Client: My starting design is a 73-residue minibinder against an aminoalkylphosphonic acid N-acetyltransferase from Bacillaceae.

Target: MEIREYDSADLIQFSGLISELGYPTSDEEMEIRMKRIESNSNYYTFVAVKNKNLLGMIGVTLHTTYTNNDVKVQITSLVTKTEYRGQGIAKALIKYVEEWSLSLGSNFIYLLSGISEERGKAHKLYKSLGYDITGYRFVKRF

Starting design: MSEEEKEFDKARKELKKLAEELKEELEEAGEEVLRERRERGEGGLNSVFVSSSVKYNPALKTFQLEFYIYYRS

How does it sit?

Consultant: Every structure and change in binding here is predicted, not measured. The binder's second strand, from Phe63 to Tyr71, pairs backbone to backbone with target residues Asn107 to Ile115. Its first helix lies against a target helix, forming salt bridges with Lys91, Lys95 and Glu99. This design is our initial template, the best so far, on which edits are made.

Client: The first step is Thr62Glu. This strand threonine only grazes target Ile115 and Val139.

Consultant: The variant is a poorer predicted binder, with no reliable placement on the target. Glutamate may suit a strand less well than threonine does.

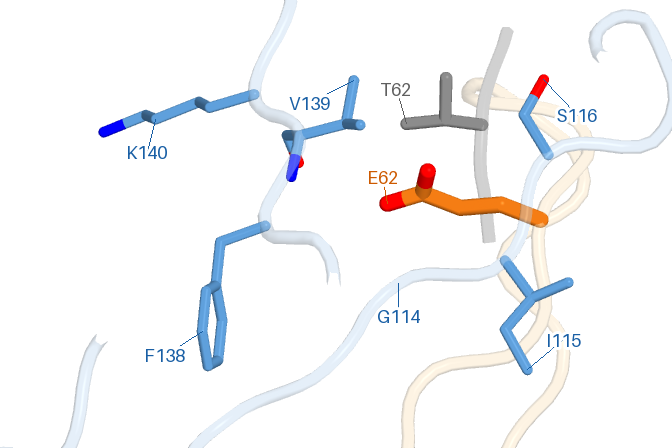
Thr62Glu near target Ile115 and Val139, with the old side chain gray, the new one orange and target residues blue. Throughout, dashed lines are the polar contacts of just the one model drawn; the discussion ignores those that don't recur across predictions.

Client: What about Lys61Glu/Phe67Tyr? Lys61 has no lasting contact, while Phe67 pairs with and rests against target Leu111.

Consultant: That gives a poorer predicted binder of uncertain pose. The added hydroxyl may be awkward beside leucine, but the charge reversal could also matter.

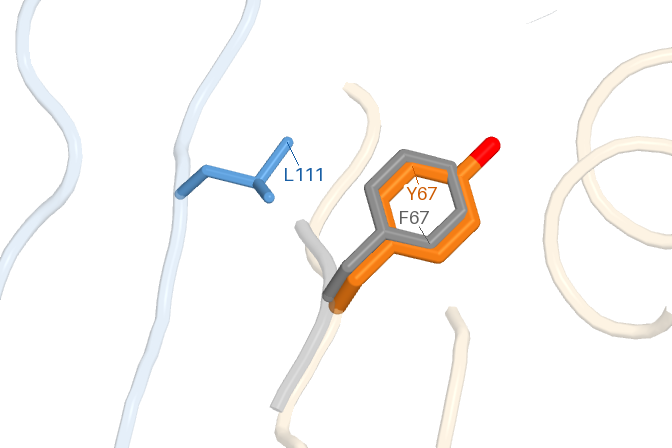
Phe67Tyr overlaid on the template's pose, beside target Leu111.

Client: And Glu25Asp/Leu65Tyr? Helix residue Glu25 has no regular partner; Leu65 pairs with target Ser113 and touches Ile115.

Consultant: It is a poorer predicted binder, and its position is unresolved. Tyrosine might crowd the site, or aspartate might weaken the helix.

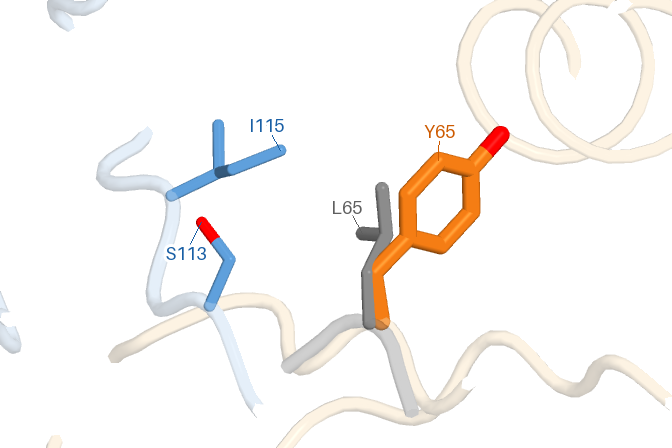
Leu65Tyr overlaid on the template's pose, with target Ser113 and Ile115.

Client: What does Lys61Arg do, where the lysine holds nothing on the target?

Consultant: It makes a poorer predicted binder that cannot be placed reliably. The charge is unchanged, and the contacts offer no explanation.

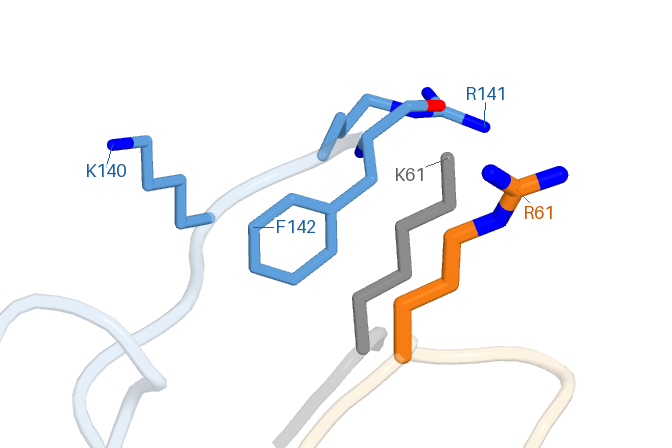
Lys61Arg overlaid on the template's pose, near target Lys140, Arg141 and Phe142.

Client: Next is Gly30Asp/Gln64Leu. Gly30 in the helix brushes target Glu98, and Gln64 in the strand brushes Ser113.

Consultant: This is a poorer predicted binder, without a settled pose. Aspartate could repel target Glu98, though neither edit is tested alone.

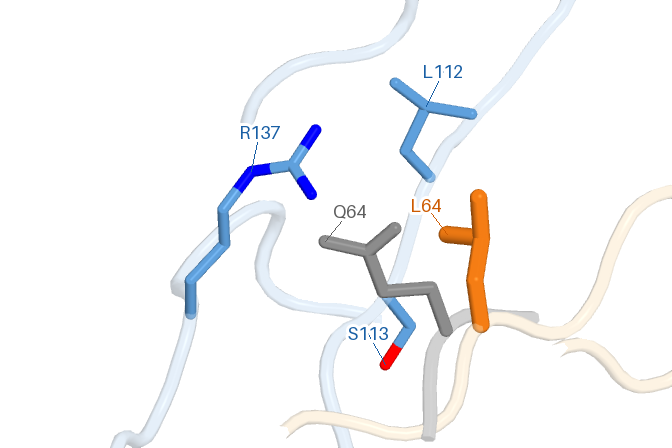
Gln64Leu overlaid on the template's pose, with target Leu112, Ser113 and Arg137.

Client: How about Ala11Lys/Leu22Ile? Neither original helix residue keeps contact with the target.

Consultant: The result is a far better predicted binder and becomes the template. Lys11 lightly touches target Glu117 and Tyr126, Ile22 grazes Leu129, and binder Tyr70 gains contact with Asn107. A favorable charge pairing and hydrophobic contact may help seat the helix, but such faint contacts hardly explain so large a gain.

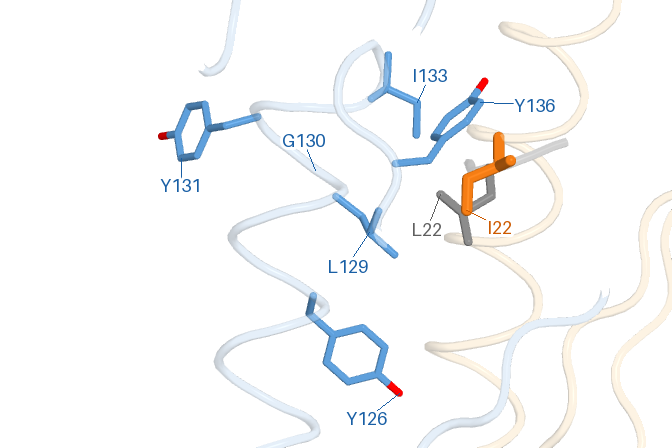
Leu22Ile near target Tyr126, Leu129 and Tyr131.

Client: Then Glu36Arg/Arg40Val? These helix residues form salt bridges with target Lys95 and Glu99, respectively.

Consultant: That is a far poorer predicted binder, with no dependable pose. Neither bridge can survive, and Arg36 would probably face a like charge in target Lys95.

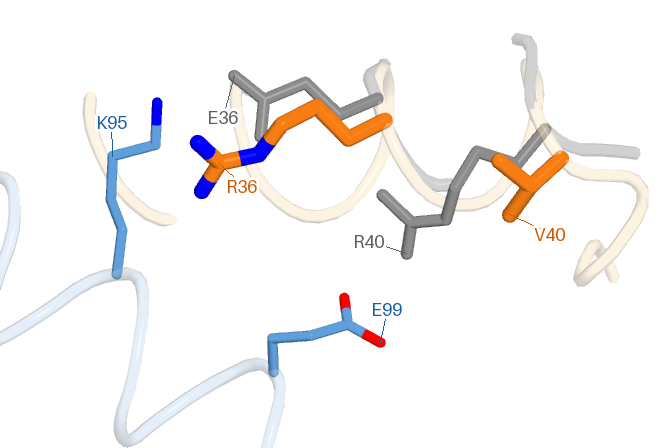
Glu36Arg/Arg40Val overlaid on the template's pose, with target Lys95 and Glu99.

Client: What of Glu7Asn/Arg37Met? Glu7 has no stable contact. Arg37 lies against target Leu102 and Glu99, forming a salt bridge with the latter.

Consultant: A far poorer predicted binder results, its placement unclear. Methionine could still pack but cannot pair with a charge, a plausible cost, although Asn7 may contribute.

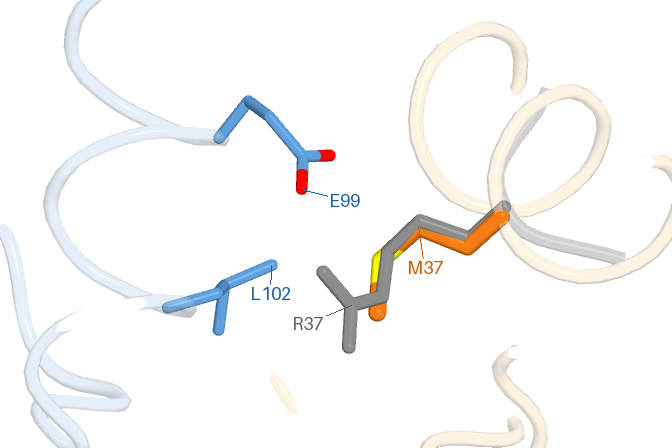
Arg37Met overlaid on the template's pose, with target Glu99 and Leu102.

Client: And Glu25Ile/Tyr70Phe? Glu25 now touches target Tyr136, and Tyr70 touches Asn107 and Phe108.

Consultant: This is a better predicted binder, so both edits join the template. Ile25 skims target Leu129 and Lys140, while Phe70 stays on Phe108. Binder Glu14, Leu15 and Leu18 gain target Tyr136, Phe138 and Tyr131, respectively, though binder Leu65 loses Ile115. The helix seems to settle against these aromatic rings; either edit could be responsible.

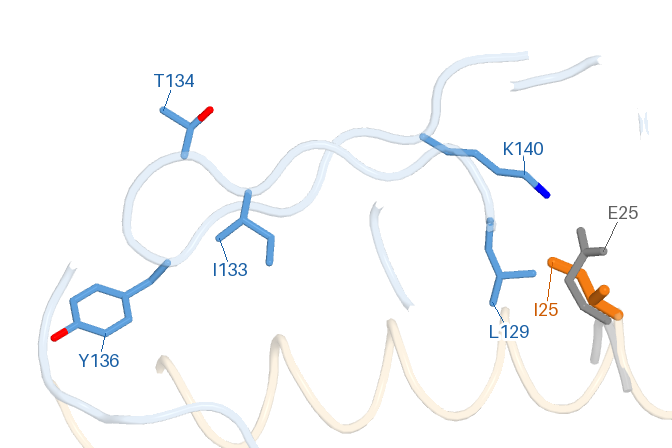
Glu25Ile near target Leu129, Tyr136 and Lys140.

Client: What happens with Leu65Arg/Ile69Val? Both residues pair with the target strand. Leu65 also meets target Tyr126, and Ile69 meets Glu98 and Ile109.

Consultant: The variant is a far poorer predicted binder and finds no clear pose. It may bury a charge at one position while thinning the packing at the other.

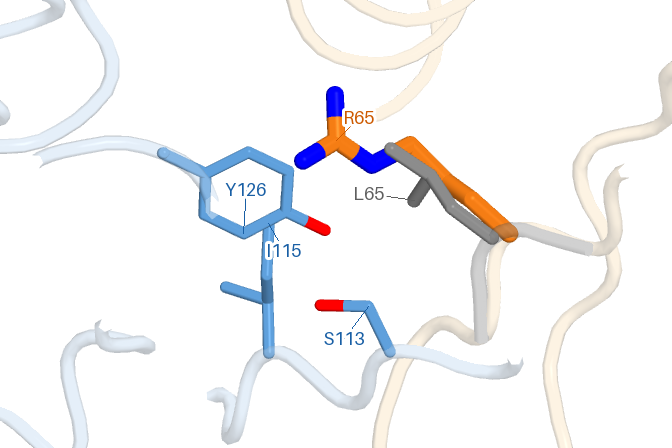
Leu65Arg overlaid on the template's pose, with target Ser113, Ile115 and Tyr126.

Client: And Ala29Ile? This helix alanine rests against target Lys91.

Consultant: It yields a better predicted binder, the new template. Ile29 reaches target Lys91, Ile94 and Lys95, probably filling space between the isoleucine and the lysines' hydrocarbon stems. That apparently outweighs losing the salt bridges from binder Glu28 and Glu32 to Lys91.

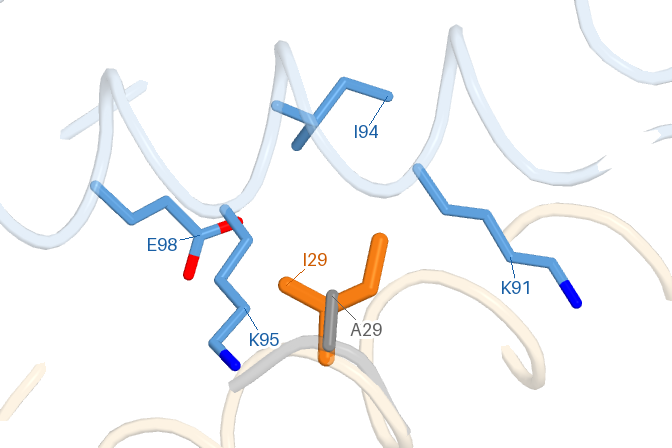
Ala29Ile among target Lys91, Ile94 and Lys95.

Client: Next is Tyr68Pro/Tyr71Phe. Tyr68 lies on target Phe108 and Tyr110. Tyr71 hydrogen-bonds to target Glu98, pairs with Asn107 and touches Leu102 and Ile109.

Consultant: This is a far poorer predicted binder, with no trustworthy pose. Proline likely distorts the pairing strand as well as removing a ring, and Phe71 lacks the hydroxyl for target Glu98.

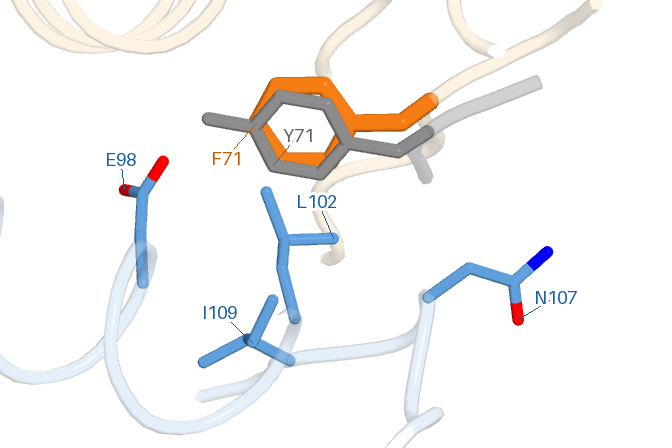
Tyr71Phe overlaid on the template's pose, with target Glu98, Leu102, Asn107 and Ile109.

Client: How does Ile22Trp/Glu32Tyr fare? Ile22 now nestles against target Tyr126 and Leu129, and Glu32 forms a salt bridge with Lys95.

Consultant: It comes out a far poorer predicted binder, and the pose shifts. Trp22 only grazes target Ile94, Tyr32 touches Lys95 without the bridge, and binder Lys10 and Glu14 lose their aromatic partners. Tryptophan may be too bulky here, though the lost charge could also count.

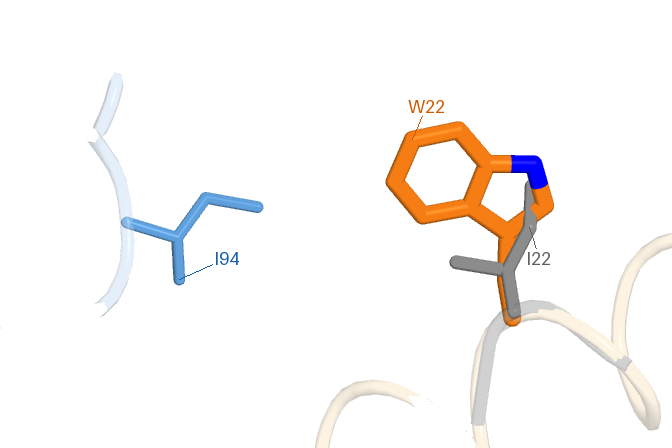
Ile22Trp near target Ile94, with the template overlaid on the variant's pose.

Client: What about Thr62Asn/Tyr71Phe? Thr62 brushes target Ile115, and Tyr71 has its hydrogen bond to Glu98.

Consultant: That makes a far poorer predicted binder. Asn62 skims target Gly114. Phe71 keeps the packing and backbone bonds but loses the bond to Glu98, and binder Lys10 and Glu14 again lose their partners. The hydroxyl looks important, yet the earlier replacement of Thr62 is also unfavorable, so both edits may matter.

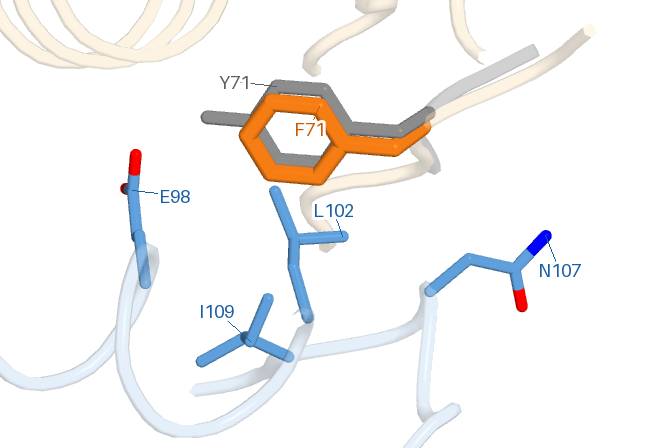
Tyr71Phe with target Glu98, Leu102, Asn107 and Ile109.

Client: And Leu18Ala/Phe67Val? Leu18 sits among target Tyr126, Tyr131 and Phe138; Phe67 contacts Leu111 and Leu125.

Consultant: The pair gives a poorer predicted binder. Ala18 touches target Phe138 and Phe142 but neither tyrosine, and Val67 keeps Leu111 but loses Leu125. Both smaller side chains probably leave hydrophobic space unfilled, even though binder Leu15 and Leu65 pick up Tyr126.

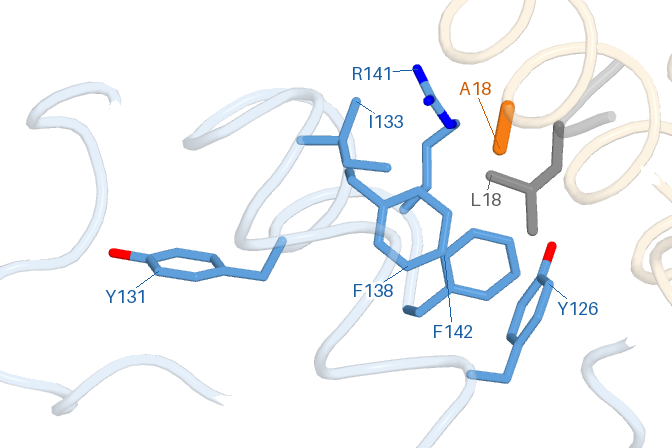
Leu18Ala near target Tyr126, Tyr131, Phe138 and Phe142.

Client: What does Val33Pro do? This helix valine now leans on target Glu99.

Consultant: It produces a far poorer predicted binder with an undetermined pose. Proline lacks a backbone amide hydrogen and probably disrupts the helix.

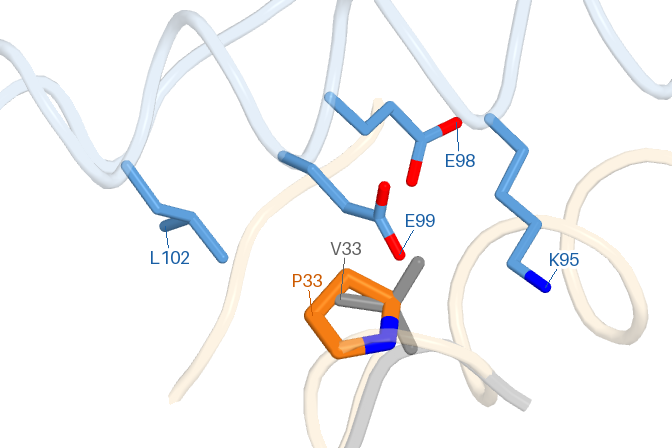
Val33Pro overlaid on the template's pose, near target Lys95, Glu98 and Glu99.

Client: And Glu21Arg/Phe70Tyr? Glu21 in the helix hydrogen-bonds to target Tyr131, and Phe70 lies against Phe108.

Consultant: It is a far poorer predicted binder, lacking a reliable pose. Earlier templates accommodate Tyr70, so suspicion falls on Arg21, which cannot accept that hydrogen bond, but the edit is not isolated.

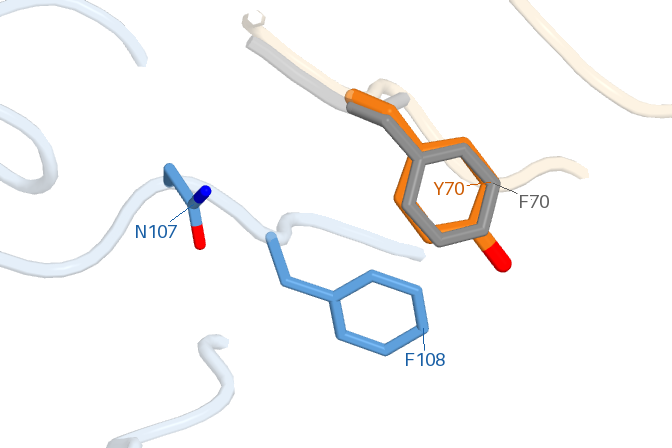
Phe70Tyr overlaid on the template's pose, with target Asn107 and Phe108.

Client: Which design is best overall?

Consultant: The template carrying Ala11Lys/Leu22Ile/Glu25Ile/Ala29Ile/Tyr70Phe. It is a far better predicted binder than the start, with a confidently modelled interface.

Final design: MSEEEKEFDKKRKELKKLAEEIKEILEEIGEEVLRERRERGEGGLNSVFVSSSVKYNPALKTFQLEFYIFYRS

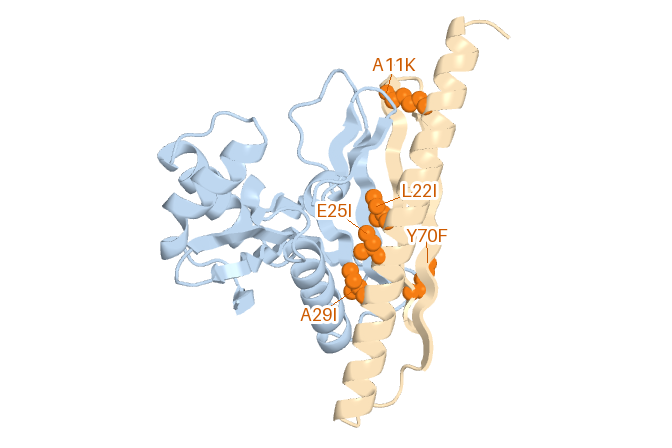
The final complex, with the target pale blue, the binder pale orange and side chains that differ from the start as orange spheres.

Client: So what does this target want from a binder?

Consultant: The predictions favor an unbroken binder strand paired with target Asn107 to Ile115. It carries hydrophobic side chains at 65 and 69, aromatic rings at 63, 67, 68 and 70, and a tyrosine at 71 to reach target Glu98.

On the binder helix, they favor medium-sized aliphatic residues: leucines at 15 and 18 and isoleucine at 22 for the target patch around Tyr126 and Phe138, and isoleucines at 25 and 29 beside target Lys91. Polar residues complete the fit, with Lys11 facing target Glu117, Glu21 facing Tyr131, Glu32 and Glu36 facing Lys95, and Arg37 and Arg40 near Glu99.

They disfavor proline in the helix or strand, great bulk at 22, smaller side chains at 18 and 67, charge at 65, and removing the charges that complement target Lys95 and Glu99. Much of this rests on paired edits, so the clearest single lessons are isoleucine over alanine at 29 and no proline at 33.